Tuning a nanobody against a MIZ1 family protein

The target is a MIZ1 family protein from Nitrobacteraceae, possibly just one domain of it. Its site combines strands and loops with a neighboring helical surface.

Target sequence: MRTLIATKPFTYATRRLKAGDGFIVRSDKDSRVLVALGKAKAGVVKREMDGEDADLRSMRAEYERVLGKKPYHGWSSDQLLEKIVATQAGE

Starting nanobody sequence: EVQLVESGGGLVQTGGSLRLSCTASGSLVYFSNIGWYRQVPGTQYELVAGIDKNRLIVYEDSVKGRFTISRDNAKNTLYLQMNSLKPEDTGMYYCAGTLRLSGAQSWGQGTQVTVSS

Predicted structure:
């Protein structure tokens, strides 16, 4: 599967990409078009070992640091971030 | 705002190794992606290696197999292990990332890597 690195913000396949994001393209044509438009460049994408667990553990630790209480075990990293932001904005 | 500070650059001979460190002033969880960029004289900044919040690691083709990006979230630190260095790897290396909340990029000051023949 072909992989690219975004060099500027744009939307691809309903994902809002930011500069530095790696992503998988659906076709060789998309790859050529995105590179030609200057929106992406070639790169190798691989899965970070322990990345999801490490991200969740770190976000749970940040939640506990900011909120002073343990997070519910079923929350995702995105849910945790949302709660941290809500607390800092108005609690 | 999260500040980034690089260290570990220097002069090394071809075939040598260096390890770059990037220490953040806050948790790395606030970045949607974070990585290492380099600028060789007369060129644009190029992403060398990066990690995003979706657990994907990216490498520029020219460094695959020689460079390894890693992070230690407990220390708010991102690393770049650079092995089998070549003169073409010479440049200023920056730690930079995109913040989840604002979409803005935060950039370090850079650390020079010079690979001699």
């Amino acid at each position: 599967m072909r992989t690219l690195i975004a060099t500027k913000p744009f939307t691809y396949a309903t994902r809002r990409l930011k500069a530095g994001d790696g992503f998988i393209v659906r076709s060789d044509k998309d790859s050529r078009v995105l590179v030609a438009l200057g929106k992406a460049k070639a790169g190798v994408v691989k899965r970070e070992m322990d990345g999801e667990d490490a991200d969740l553990r770190s976000m749970r630790a940040e939640y506990e640091r900011v909120l002073g209480k343990k997070p519910y075990h079923g929350w995702s990293s995105d849910q945790l971030l949302e709660k941290i932001v809500a607390t800092q904005a108005g609690e | 705002e999260v500040q980034l500070v690089e260290s570990g650059g220097g002069l090394v001979q071809t075939g040598g190794s260096l390890r770059l460190s990037c220490t953040a002033s806050g948790s790395l969880v606030y970045f949607s992606n974070i990585g290492w960029y380099r600028q060789v004289p007369g060129t644009q900044y190029e992403l060398v290696a990066g990690i995003d919040k979706n657990r994907l690691i990216v490498y520029e083709d020219s460094v695959k197999g020689r460079f390894t990006i890693s992070r230690d979230n407990a220390k708010n630190t991102l690393y770049l292990q650079m092995n089998s260095l070549k003169p073409e790897d010479t440049g200023m290396y920056y730690c930079a990332g995109t913040l989840r909340l604002s979409g803005a990029q935060s950039w370090g000051q850079g650390t020079q890597v010079t690979v001699s023949s």

Numbering runs sequentially along each chain, without an antibody scheme. Every complex here is a computed model, and every outcome a prediction rather than a measurement. Each mutant carries one replacement in the binder and is compared with the incumbent, the best design so far.

What does R55E do, when the binder's Arg55 in CDR2 shares a backbone hydrogen bond with target Glu48 and lies against Glu48, Gly51 and Glu52? The mutant is inferior by the score and is dropped. Its position on the target is uncertain, but a negative charge probably fares badly among these acidic neighbors.

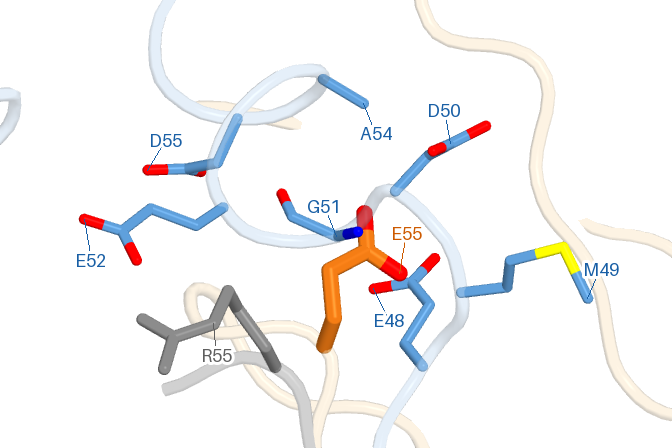
R55E laid onto the earlier pose near target Glu48, Gly51 and Glu52, with the old side chain gray, the new one orange and target residues blue. In every panel, a dashed line is a polar contact in that particular model; a bond that most other predictions lack is treated as absent in the text.

How does V58T fare, given that CDR2's Val58 rests on target Ile5 and Val45? The score is about level, so valine stays. Threonine keeps both contacts, probably because it shares valine's branched shape. Elsewhere, binder Arg55 gains a hydrogen bond to target Ser58, while binder Asn33 stops touching target Gly20.

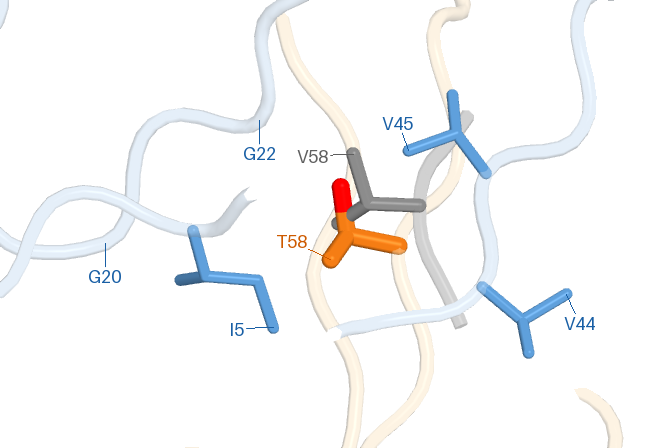
V58T beside target Ile5 and Val45.

Next door, Leu56 leans on target Val45, so what follows from L56Q? This mutant scores as inferior and is set aside. No dependable pose emerges, though a long, flexible amide may be a poor partner for a nonpolar valine.

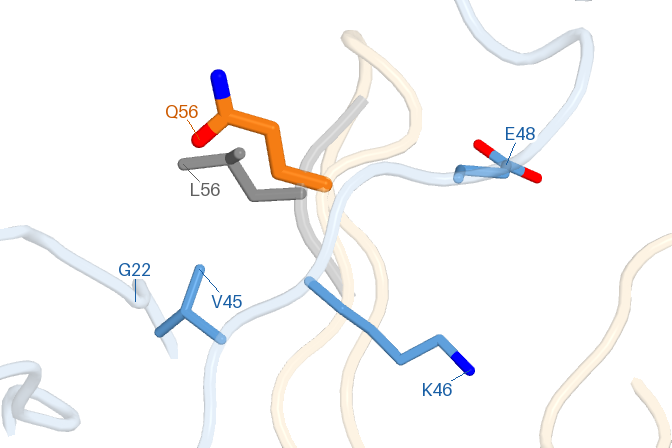
L56Q laid onto the earlier pose near target Val45 and Lys46.

Ile57 in CDR2 pairs its backbone with target Lys46 and touches Glu48; does I57V make a difference? By the score it is a tie, and isoleucine remains. Valine preserves both interactions, suggesting that the extra carbon contributes little. Binder Arg55 also picks up a salt bridge to target Glu48.

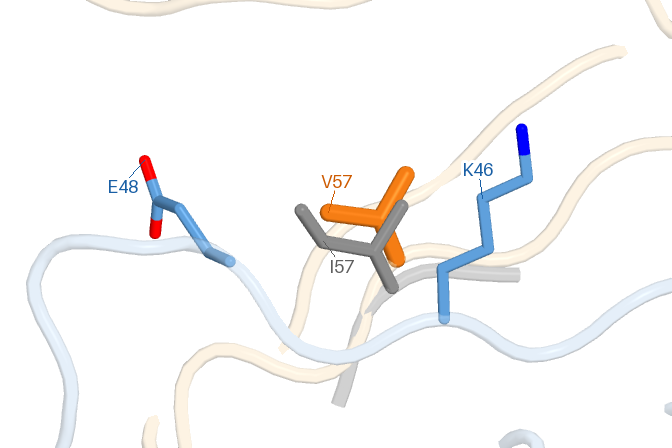
I57V with target Lys46 and Glu48.

What about S27N in CDR1, where Ser27 sits against target Glu62? The score hardly moves, and the incumbent stands. Asparagine adds a hydrogen bond to Glu62, and binder Arg100 gains one to target Ser77. Such bonds may simply replace those made with water, yielding little net benefit.

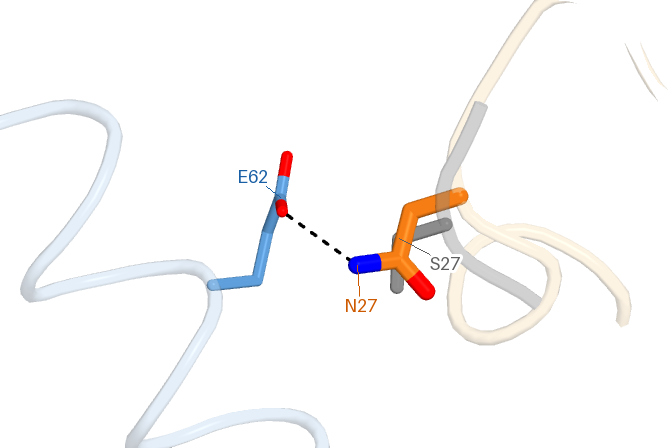
S27N next to target Glu62.

Gly103 in CDR3 only grazes target Lys18, so how does G103S compare? The two designs are comparable by the score, and glycine is retained. The serine hydrogen-bonds to Lys18, which binder Ser32 now touches too. Holding a flexible lysine in place may cost about as much as the bond returns.

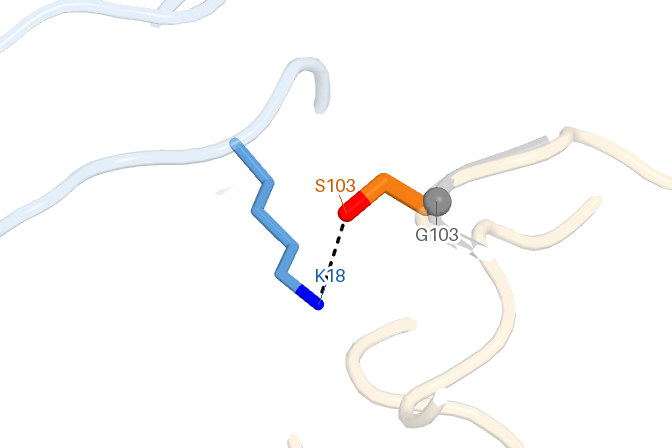
G103S next to target Lys18.

What happens with V29Y, at a CDR1 valine nestled against Ser58, Met59 and Glu62 of a target helix? The result is inferior by the score, and the mutant is discarded. Its placement is unreliable, but the large ring plausibly crowds the helix.

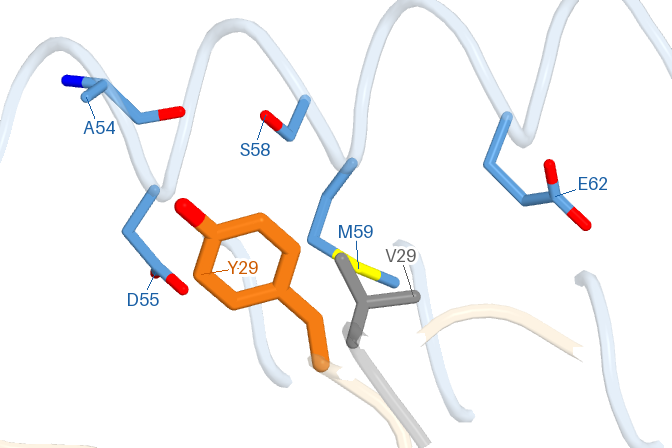
V29Y near target Ser58, Met59 and Glu62.

And V29A, which shrinks that same valine against target Ser58, Met59 and Glu62? It too is inferior, with no trustworthy pose, so Val29 stays. Alanine probably leaves a gap. Together, the two mutants suggest that this spot needs a side chain of moderate size.

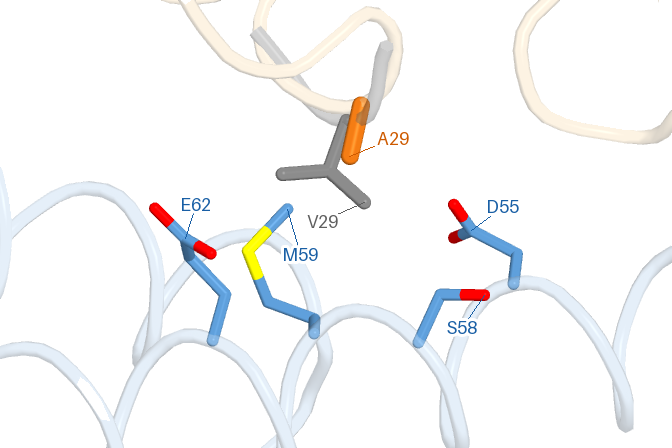
V29A near target Ser58, Met59 and Glu62.

Where does Y59I lead, when Tyr59 in CDR2 meets target Val44 through a backbone hydrogen bond? The score is essentially unchanged, and tyrosine is kept. Isoleucine makes the same bond, as expected for a contact that needs no ring. Binder Arg55 gains a salt bridge to target Glu48, and binder Asn33 loses its contact with target Gly20.

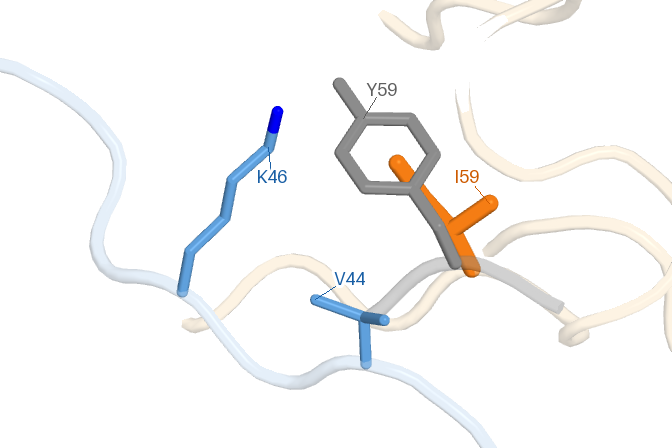
Y59I beside target Val44 and Lys46.

Tyr30 in CDR1 hydrogen-bonds to target Glu62 and lies against both it and Leu81; what does Y30K bring? The score marks it as inferior, and it goes no further. The model cannot place it with confidence. Lysine could in principle pair with Glu62, but it probably cannot replace the ring's broad contact with leucine.

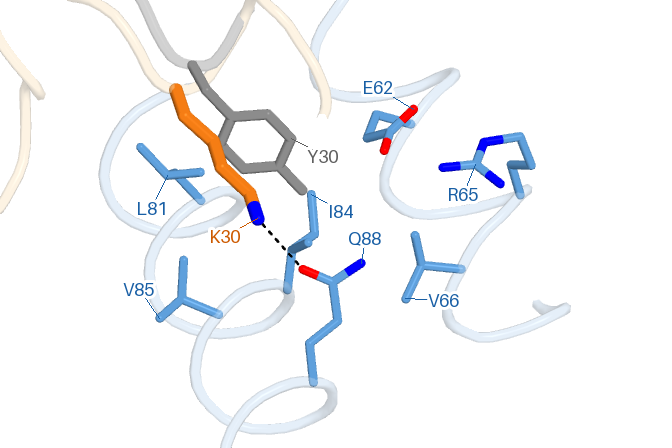
Y30K near target Glu62 and Leu81.

How does R55K compare, replacing the arginine that bonds to target Glu48's backbone and touches Glu48, Gly51 and Glu52? It draws level by the score, leaving arginine in place. Lysine keeps the backbone bond and the Gly51 and Glu52 contacts, and trades packing on Glu48 for a salt bridge with target Asp55. Either positive side chain seems to suit this acidic patch.

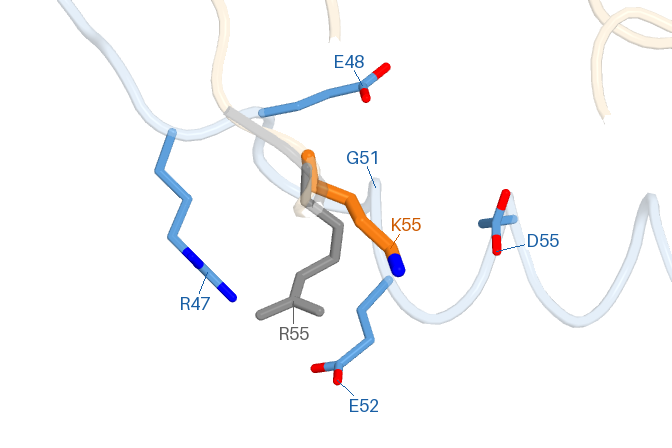
R55K among target Glu48, Gly51, Glu52 and Asp55.

What comes of Y59V, at the tyrosine whose backbone pairs with target Val44? The score is much the same, and the incumbent holds. This mutant has no reliable pose, however, so it offers weaker evidence than the isoleucine that the ring is dispensable.

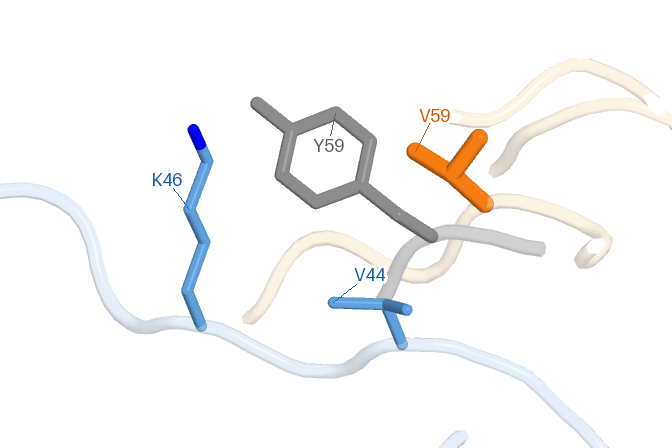
Y59V near target Val44 and Lys46.

What does I57Q do where isoleucine bonds to target Lys46's backbone and rests on Glu48? The mutant is superior by the score and becomes the incumbent. Glutamine keeps the backbone bond, lies along Lys46 and hydrogen-bonds to Glu48. Binder Arg100 gains a hydrogen bond to target Ser77, while binder Arg55 loses its backbone bond to Glu48. A polar side chain probably suits these charged neighbors better than isoleucine or valine does.

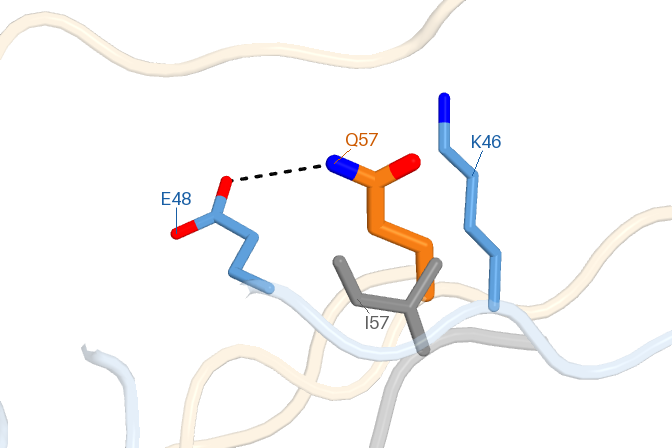
I57Q with target Lys46 and Glu48.

With Gln57 in place, Leu56 touches target Val45 and Arg47, so how does L56T fare? It proves superior by the score and is carried forward alongside I57Q. Threonine touches only Arg47. Binder Asn54 now meets target Gly51, and framework Glu60 forms a salt bridge with target Lys41, while binder Arg100 loses a backbone hydrogen bond to target Lys18. A compact residue may let the loop settle in a way that leucine and glutamine do not, although glutamine was tried before Gln57 arrived.

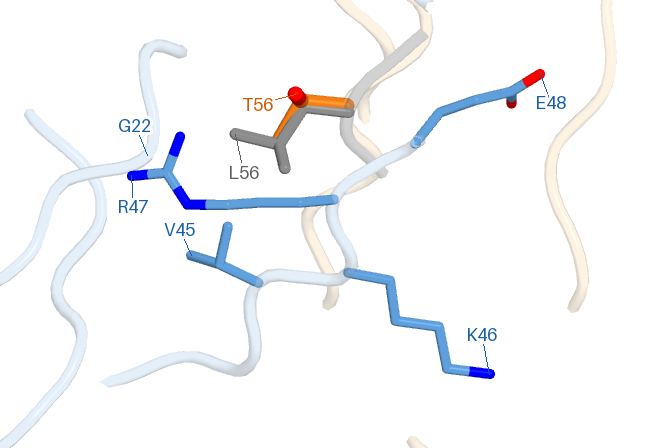
L56T beside target Val45 and Arg47.

Binder Arg55 now lies against target Glu48 and Ala54 and hydrogen-bonds to Ser58; what is the effect of R55H? The score is far inferior, and arginine remains. No convincing pose is found. Histidine is shorter and mostly uncharged, so it probably supplies neither the reach nor the charge of arginine or lysine.

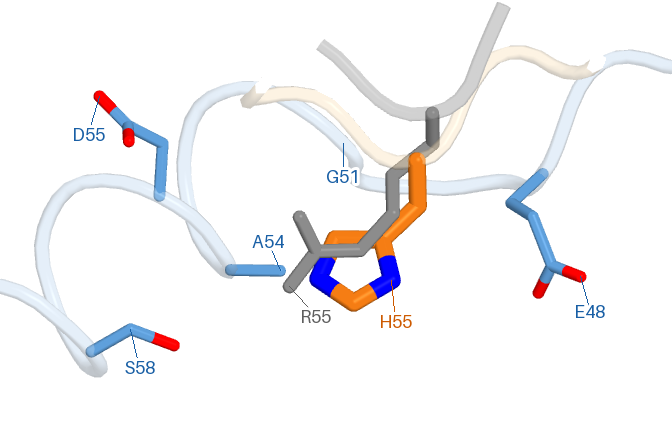
R55H near target Glu48, Ala54 and Ser58.

What about R100V in CDR3, where arginine forms salt bridges with target Asp55 and Asp78, hydrogen-bonds to Ser77 and touches Leu81? This mutant is far inferior by the score and is rejected. Its pose is uncertain, but valine can make none of those polar side-chain contacts, which probably help anchor the loop.

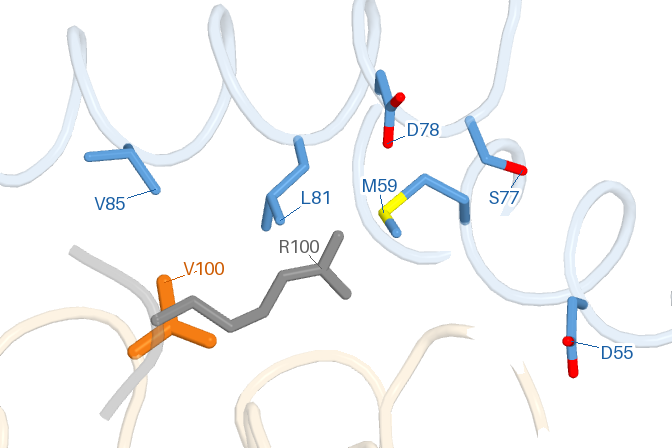
R100V near target Asp55, Ser77, Asp78 and Leu81.

How does R55Q do in place of the arginine that contacts target Glu48, Ala54 and Ser58? By the score it falls far below the incumbent, which stays. It also lacks a dependable pose. Glutamine can hydrogen-bond but is neutral, and since only lysine has matched arginine here, a long, positive side chain appears to be what counts.

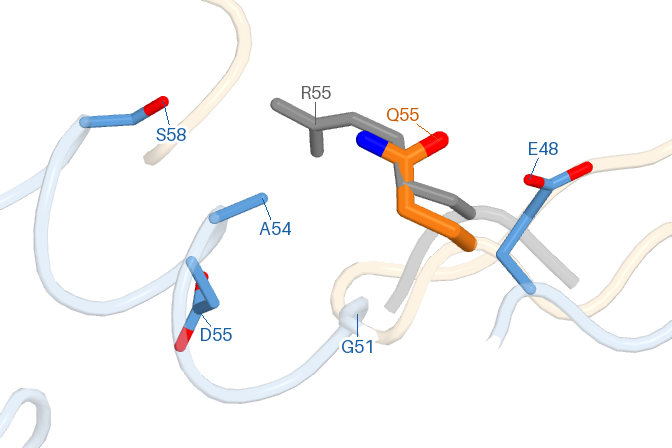
R55Q near target Glu48, Ala54 and Ser58.

Lys53 in CDR2 rests against target Asp55, so what does K53H change? The mutant is superior by the score and takes over as the incumbent. Histidine keeps the contact and adds a hydrogen bond to Asp55. Lysine made no salt bridge there despite its charge, and the more rigid ring may present a better-placed donor.

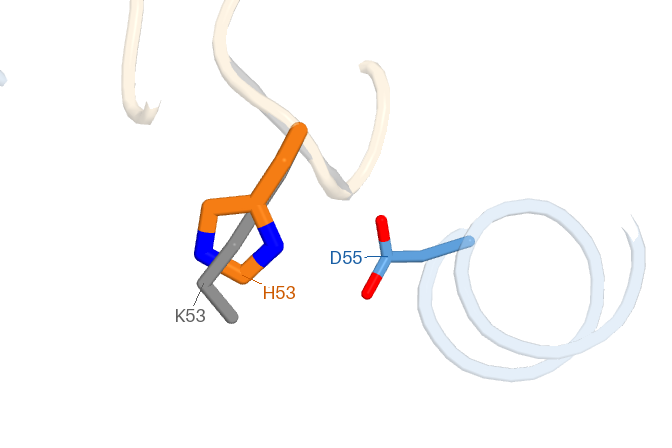
K53H next to target Asp55.

The best design overall is therefore K53H/L56T/I57Q, with all three replacements in CDR2. It is far superior to the start by the score, and its predicted interface is moderately confident.

Final sequence: EVQLVESGGGLVQTGGSLRLSCTASGSLVYFSNIGWYRQVPGTQYELVAGIDHNRTQVYEDSVKGRFTISRDNAKNTLYLQMNSLKPEDTGMYYCAGTLRLSGAQSWGQGTQVTVSS

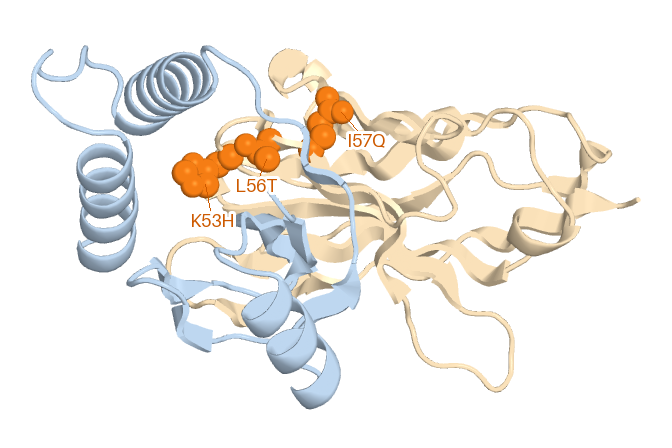
The final complex, with the target pale blue, the binder pale orange and the side chains changed by K53H/L56T/I57Q as orange spheres.

What, then, does this target want from a binder? The predictions favor long, positive side chains facing its acidic helical surface: arginine at binder position 100, reaching target Asp55 and Ser77, and arginine or possibly lysine at binder position 55, near target Glu48. They also favor close packing, with the binder's medium-sized Val29 against target Met59 and its aromatic Tyr30 against Glu62 and Leu81.

Along the target's strand, the models retain backbone pairing from binder positions 57 and 59 to Lys46 and Val44. Around that pairing they prefer histidine at 53, compact threonine at 56 and polar glutamine at 57. Gln57's hydrogen bond to target Glu48 is absent from the final model, so that bond alone may not explain the preference. Binder positions 27, 58, 59 and 103 accept the replacements tried, without predicted gain.

The predictions argue against an acidic or neutral residue at binder position 55, valine at 100, a much larger or smaller side chain at 29, lysine at 30 and glutamine at 56.